# Mutating a nanobody against ribonuclease VapC

The target was ribonuclease VapC from Actinomycetes, possibly a single domain of the protein.

Target sequence: MNFLFDTNVIAELTTRTKPDERVLAWFHSTPRPSRYVSVITIGEIEAGVAATPDSLRQARYAQALADVRHEYRSRIAVIGEPEAITYVAMHRRLKAAGTNIDPADALIAATALANDWTVATRNAKHFERTGASVVNPWDHAA

Starting nanobody (VHH): DVQLQESGGGLVQAGGSLRLSCAASGSISSFFMVGWWRQAPGKEREFVARILSGVGAKLADSVKGRFTISIDSAENTLALQMNRLKPEDTAVYYCFAFDGDKYWGQGTQVTVSS

Computed backbone of the complex, before any changes:
């Protein structure tokens, strides 16, 4: 089973001095080759670094981003043609149903659908109308 | 509301074939996603194959070249053709449909003997 980590999972694992024990236990239960991050998550972290006003905190977040790029360098999920086609089909369905979804979440869900991966996220409800498989690491028994 | 009913499971020798069918109470072609998942004893439910409306079919790597997924619009059924079956394919197979809500069938047992 392959996992696509939402930004909140990556942030918990890389920017917290004391990550949630349930998230850590879940993370260590997953095989390293099964762990993917979206190119959207890379973009979100980059924007967060740029927006950080405190210079010491910005340096810490920039280091976290560098560590993510290194660790996931062969497991960064791009948005190519299959993901784009899936996004359009999914978004048309959600729009017709009157369901609002954040654009970043929509692209992450479409990536998971196109690849049959499970989205790992704190915000499982954001994804439940997309059809993507979802797991919340904060619900893991430690 | 929507009900899914699987059929076509059974016992088969390794190398054999089975065809699973899933009937839906509504139009099978109206769902955003239809597919098949399976669960072996003591394992998590795993993806086998699905069709996304406007996108097409995808199969798990473990079944590519052996399994085929299709919709029969005339019969209003989702089918899974399973060829060159292996003992590792032994599981309960579940039909799945999604239109904004998720629907699961009851499952049908597939047992592949060596």
């Amino acid at each position: 089973m392959n996992f696509l980590f939402d930004t909140n999972v990556i942030a918990e694992l890389t920017t917290r001095t004391k990550p949630d024990e349930r998230v850590l236990a879940w993370f260590h239960s997953t095989p390293r080759p099964s762990r993917y991050v979206s190119v959207i998550t890379i973009g979100e972290i980059e924007a967060g670094v740029a927006a950080t006003p405190d210079s010491l905190r910005q340096a810490r977040y920039a280091q976290a981003l560098a560590d993510v790029r290194h660790e996931y360098r062969s497991r960064i999920a791009v948005i190519g043609e299959p993901e784009a086609i899936t996004y359009v089909a999914m978004h048309r369905r959600l729009k017709a149903a009157g369901t609002n979804i954040d654009p970043a979440d929509a692209l992450i869900a479409a990536t998971a659908l196109a690849n049959d991966w499970t989205v790992a996220t704190r915000n499982a409800k954001h994804f439940e109308r997309t059809g993507a498989s979802v797991v919340n690491p904060w619900d893991h028994a430690a | 509301d929507v009900q899914l009913q699987e059929s076509g499971g059974g016992l088969v020798q390794a190398g054999g074939s089975l065809r699973l069918s899933c009937a839906a109470s509504g139009s099978i072609s109206s769902f955003f996603m239809v597919g098949w998942w399976r669960q072996a004893p003591g394992k998590e439910r795993e993806f086998v194959a699905r069709i996304l409306s406007g996108v097409g079919a995808k199969l798990a790597d473990s079944v590519k070249g052996r399994f085929t997924i299709s919709i029969d619009s005339a019969e209003n059924t989702l089918a899974l053709q399973m060829n060159r079956l292996k003992p590792e394919d032994t599981a309960v197979y579940y039909c799945f449909a999604f239109d904004g809500d998720k629907y699961w069938g009851q499952g049908t047992q597939v047992t592949v003997s060596s």

The site spanned helical target residues, including Ala89, Met90, Arg93, Leu113 and Arg129, and loop residues such as Asp116 and Gly131. Numbering runs sequentially along each chain, without an antibody scheme. All structures and binding outcomes came from computation, and none was measured.

## Round 1: Ser30 to Tyr

With CDR1 Ser30 changed to Tyr, the variant was predicted to bind more weakly than the starting design. Both residues hydrogen-bonded to target Arg93 through their backbone. The ring added no contact, and the contacts did not explain the decline.

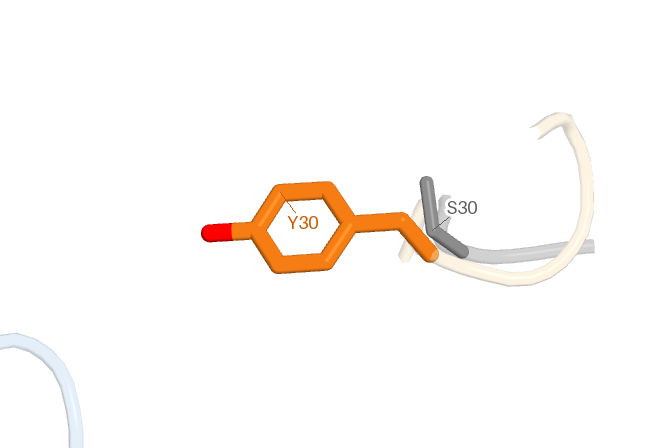
Ser30 to Tyr, with the old side chain gray and the new orange; target residues, blue in close-ups, are too distant to appear. In every panel, a dashed line is a polar contact in that particular model; some don't hold up in repeat predictions, and the text doesn't count them.

## Round 2: Lys102 to Arg

For Lys102 to Arg in CDR3, predicted affinity improved. Lysine had only grazed target Ala132. Arginine packed against Gly131 and hydrogen-bonded to the backbone of Glu128, Gly131 and Ala132, probably because its broad guanidinium group can reach several carbonyls at once. This variant became the current lead.

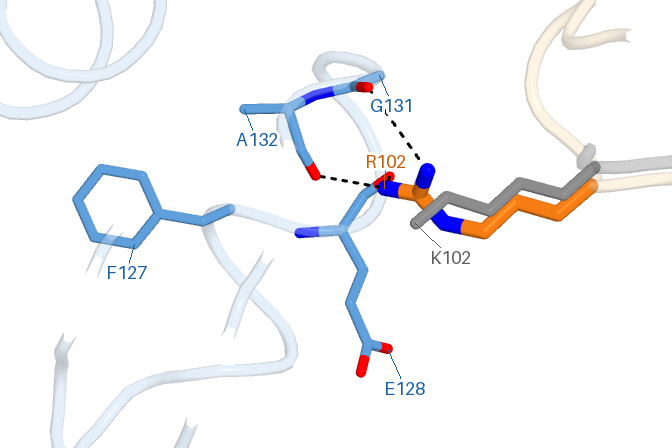
Lys102 to Arg, beside target Phe127, Glu128, Gly131 and Ala132.

## Round 3: Arg50 to Phe

Changing CDR2 Arg50 to Phe was computed to be strongly detrimental. Arginine had formed a salt bridge with target Asp116 and a hydrogen bond to the Leu113 backbone. Phenylalanine can supply neither, and the variant had no reliable modelled pose.

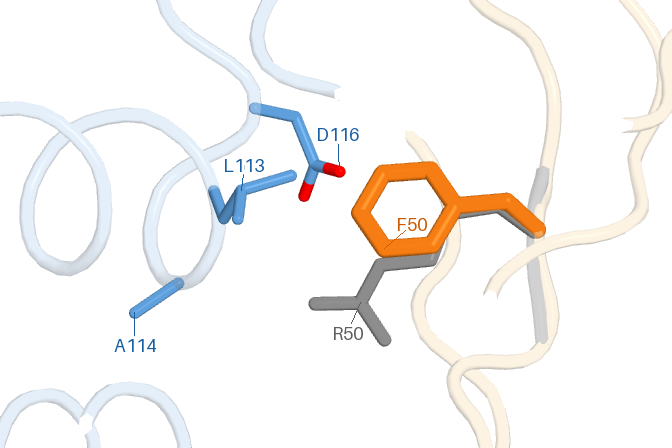
Arg50 to Phe, overlaid on the earlier pose near target Leu113, Ala114 and Asp116.

## Round 4: Phe98 to Leu

The CDR3 Phe98 to Leu variant was predicted to bind far more weakly than the current lead. The ring had rested on target Arg129, Thr130 and Gly131, a stretch that may need a broad, flat partner. With leucine, the binder's placement became uncertain.

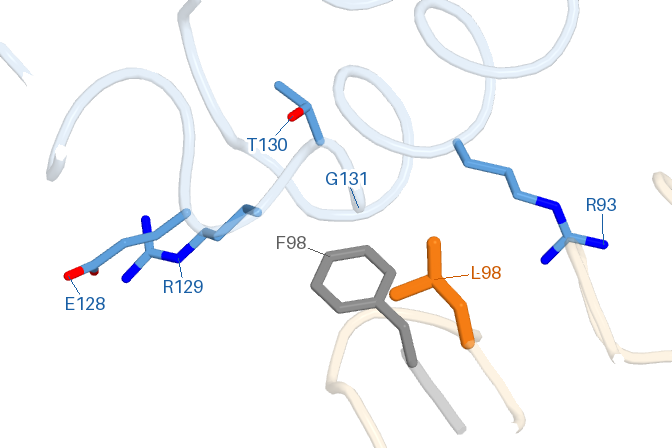
Phe98 to Leu, with target Arg93 and Glu128 through Gly131.

## Round 5: Arg102 to Ser

For Arg102 to Ser in CDR3, modelled affinity declined. Serine made no persistent contact and was presumably too short to reach the backbone of target Glu128, Gly131 and Ala132, which arginine had engaged.

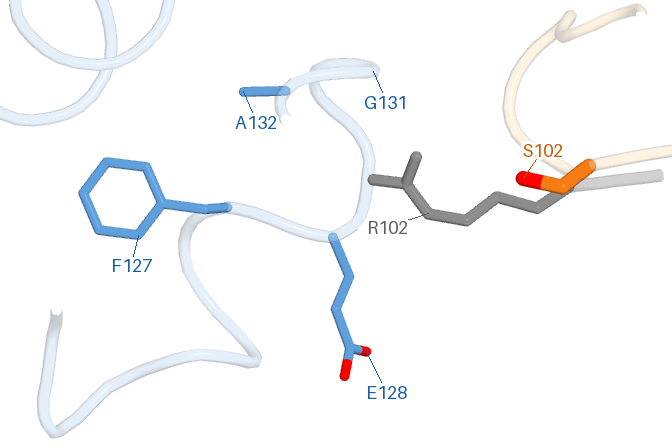
Arg102 to Ser, near target Phe127, Glu128, Gly131 and Ala132.

## Round 6: Arg50 to His

Replacing CDR2 Arg50 with His was predicted to be very harmful, and no dependable pose emerged. Shorter and mostly neutral, histidine was probably a poor substitute in the bonds to target Asp116 and Leu113.

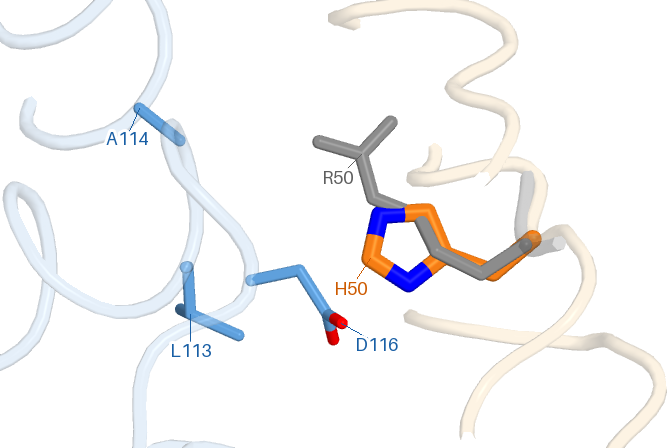
Arg50 to His, beside target Leu113, Ala114 and Asp116.

## Round 7: Phe32 to Asp

The CDR1 Phe32 to Asp variant was expected to bind much more weakly than the current lead. Phenylalanine had packed against target Ala89, Met90 and Arg93. A small carboxylate likely suited this largely nonpolar patch poorly, even with Arg93 nearby, and the complex could not be modelled confidently.

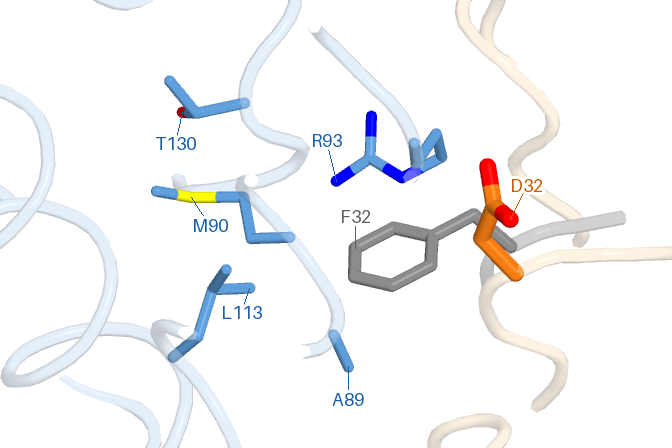
Phe32 to Asp, with target Ala89, Met90, Arg93, Leu113 and Thr130.

## Round 8: Arg50 to Asn

For Arg50 to Asn in CDR2, predicted affinity fell. Asparagine hydrogen-bonded to target Asp116, but the salt bridge and the Leu113 backbone bond disappeared, as did binder Arg102's packing on Gly131. Keeping a polar link may explain why the loss was milder than with Phe or His.

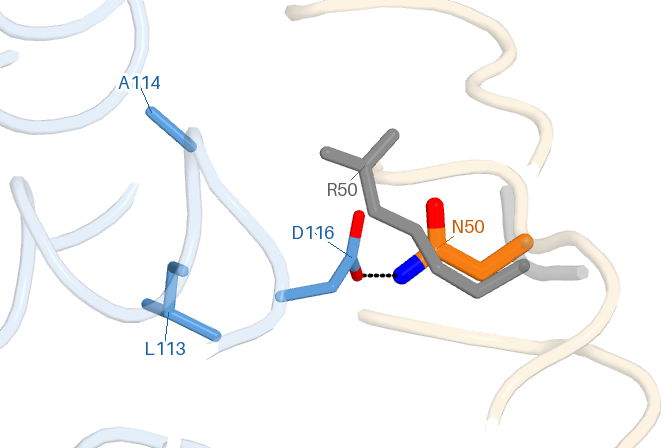
Arg50 to Asn, near target Leu113, Ala114 and Asp116.

## Round 9: Leu52 to Val

Shortening CDR2 Leu52 to Val was computed to be detrimental. Leucine had packed against target Leu113, which valine apparently could not reach. Binder Met33 picked up contact with Leu113, seemingly without making up the loss.

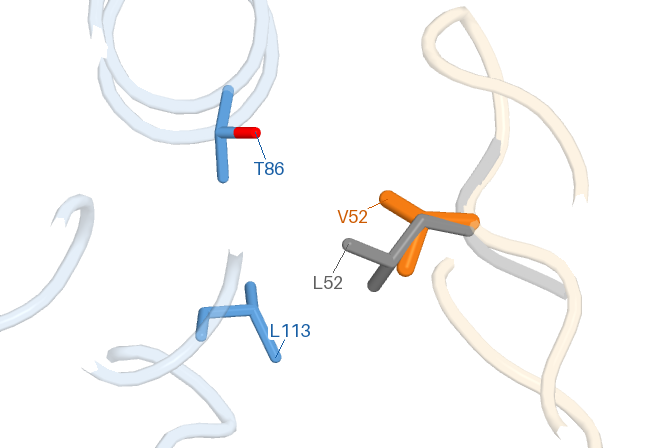
Leu52 to Val, beside target Thr86 and Leu113.

## Round 10: Phe32 to Leu

The CDR1 Phe32 to Leu variant was predicted to bind far less tightly than the current lead. Although leucine is hydrophobic, it gave no trustworthy pose. The patch formed by target Ala89, Met90 and Arg93 seemed to need the ring's size or shape too.

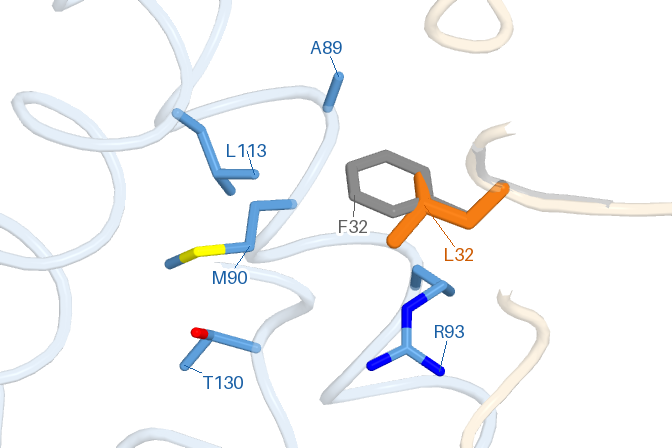
Phe32 to Leu, superimposed on the earlier pose near target Ala89, Met90, Arg93, Leu113 and Thr130.

## Round 11: Ser53 to Arg

For Ser53 to Arg in CDR2, predicted affinity held about steady. Both residues merely brushed target Ala89, so the added charge apparently found no partner. The mutation was not kept.

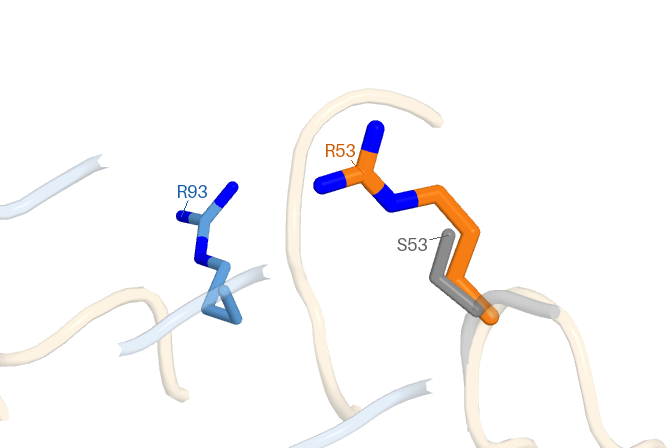
Ser53 to Arg, with target Arg93.

## Round 12: Arg50 to Trp

Changing CDR2 Arg50 to Trp was computed to be severely detrimental, leaving the binding orientation unresolved. The bulky, neutral indole could not reproduce the salt bridge to target Asp116 and probably fitted poorly where arginine had bonded to Leu113.

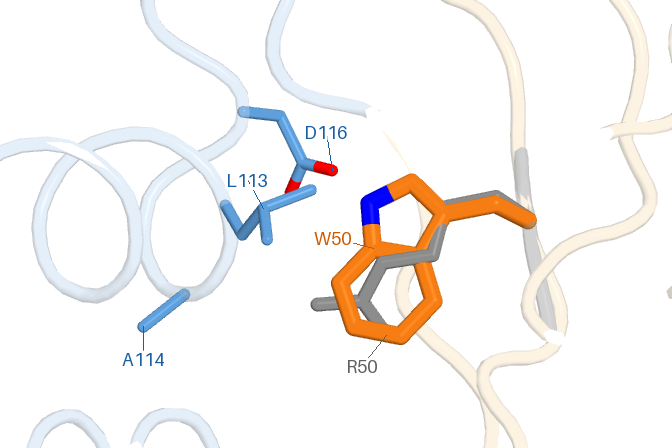
Arg50 to Trp, laid over the earlier pose beside target Leu113, Ala114 and Asp116.

## Round 13: Met33 to Arg

The CDR1 Met33 to Arg variant was predicted to bind far more tightly than the current lead. Methionine had simply packed on target Gly131. Arginine packed on Leu113, formed a salt bridge with Asp116, and hydrogen-bonded to Ser133 and the Gly131 backbone. A long cation seemed well matched to this acidic, polar spot.

Elsewhere, binder Phe32 gained packing on Leu113, Val55 packed on Thr86, and Arg50 bonded to the Ala114 backbone. The mutation was carried forward alongside Arg102.

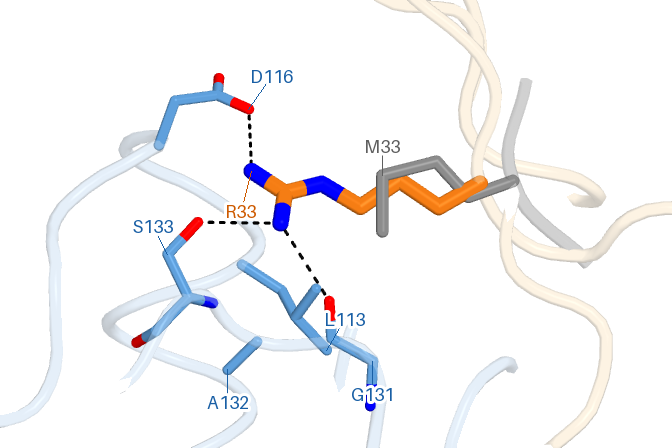
Met33 to Arg, among target Leu113, Asp116, Gly131, Ala132 and Ser133.

## Round 14: Lys58 to Arg

For Lys58 to Arg in CDR2, modelled affinity rose. Arginine retained lysine's salt bridge to target Asp116 and its packing on Asn115. It added packing on Asp116 and a hydrogen bond to the Asn115 backbone, plausibly through its wider head group. This variant became the current lead.

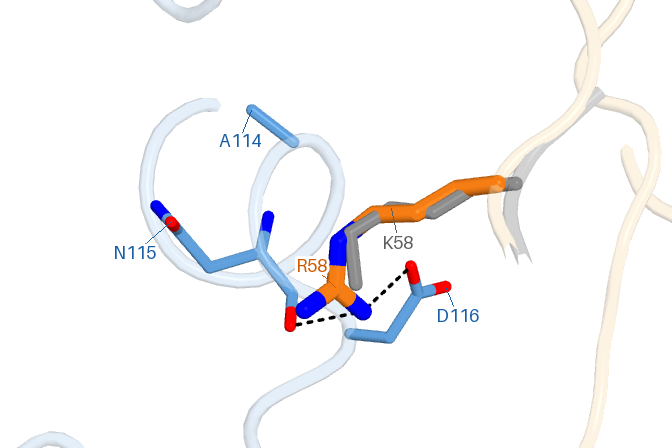
Lys58 to Arg, beside target Ala114, Asn115 and Asp116.

## Round 15: Phe32 to Leu

Tried on the updated lead, CDR1 Phe32 to Leu was again predicted to be strongly detrimental. This time leucine kept the packing on target Ala89, Met90 and Arg93, but other contacts shifted. Binder Arg33 lost its bond to Ser133, and Arg50 and Leu52 lost their contacts with Leu113.

Binder Ser30, Leu52 and Val55 gained contacts with target Arg93, Thr86 and Pro82, respectively. The ring may therefore have helped seat the whole interface.

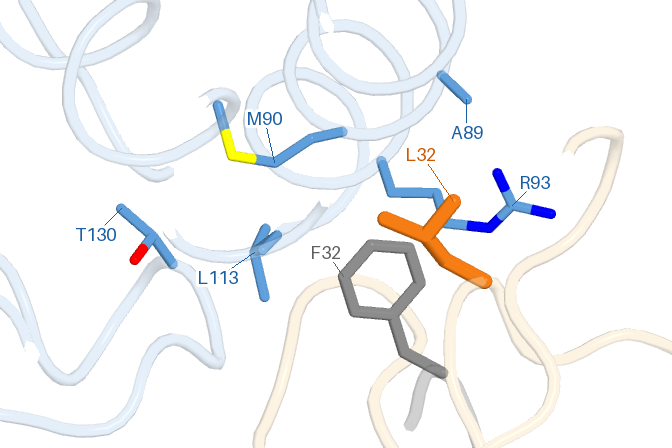
Phe32 to Leu, near target Ala89, Met90, Arg93, Leu113 and Thr130.

## Round 16: Arg33 to Lys

The CDR1 Arg33 to Lys variant was predicted to bind about as well as the current lead. Lysine kept the hydrogen bond to the target Gly131 backbone but lost the contacts with Leu113, Asp116 and Ser133, while binder Arg102 stopped packing on Gly131. The contacts did not explain the tie, though positive charge and the Gly131 bond may have been what mattered most. Arg33 stayed.

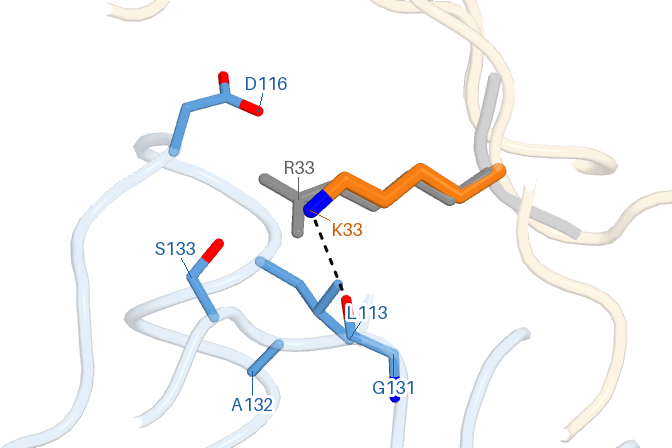
Arg33 to Lys, with target Leu113, Asp116, Gly131, Ala132 and Ser133.

## The final design

The best design came from round 14 and combined Met33 to Arg, Lys58 to Arg and Lys102 to Arg. It had a confidently modelled interface and was predicted to bind far better than the start.

Final sequence: DVQLQESGGGLVQAGGSLRLSCAASGSISSFFRVGWWRQAPGKEREFVARILSGVGARLADSVKGRFTISIDSAENTLALQMNRLKPEDTAVYYCFAFDGDRYWGQGTQVTVSS

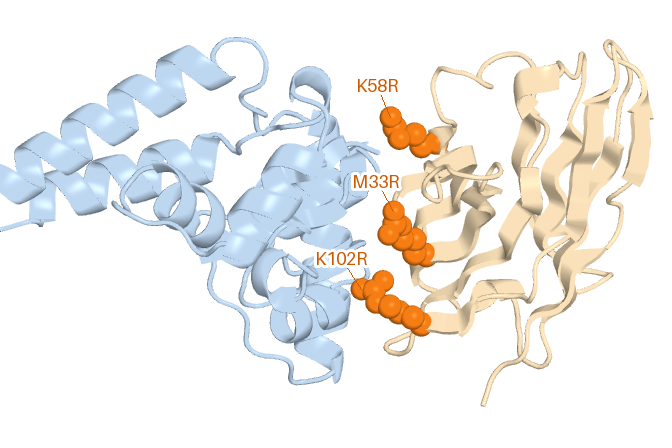
The final complex, with the target pale blue, the binder pale orange and the mutated side chains as orange spheres.

## What this target wants

The predictions favored long, positive side chains facing target Asp116 and the nearby backbone. Binder position 50 needed arginine, position 58 preferred it to lysine, and position 33 accepted either. Arginine was also favored at 102, where it reached the backbone of target Glu128 and Ala132.

For packing, the models favored binder Phe32 against target Ala89, Met90 and Arg93, Phe98 against Arg129 through Gly131, and Leu52 against Leu113. Binder Phe47 and Val55 also made contact but were never varied.

The predictions argued against shrinking residues 32, 52, 98 or 102, and against neutral replacements at 50, especially rings. Tyrosine at 30 was disfavored, and arginine at 53 offered no computed gain, suggesting that extra bulk or charge helps only where the target offers a partner.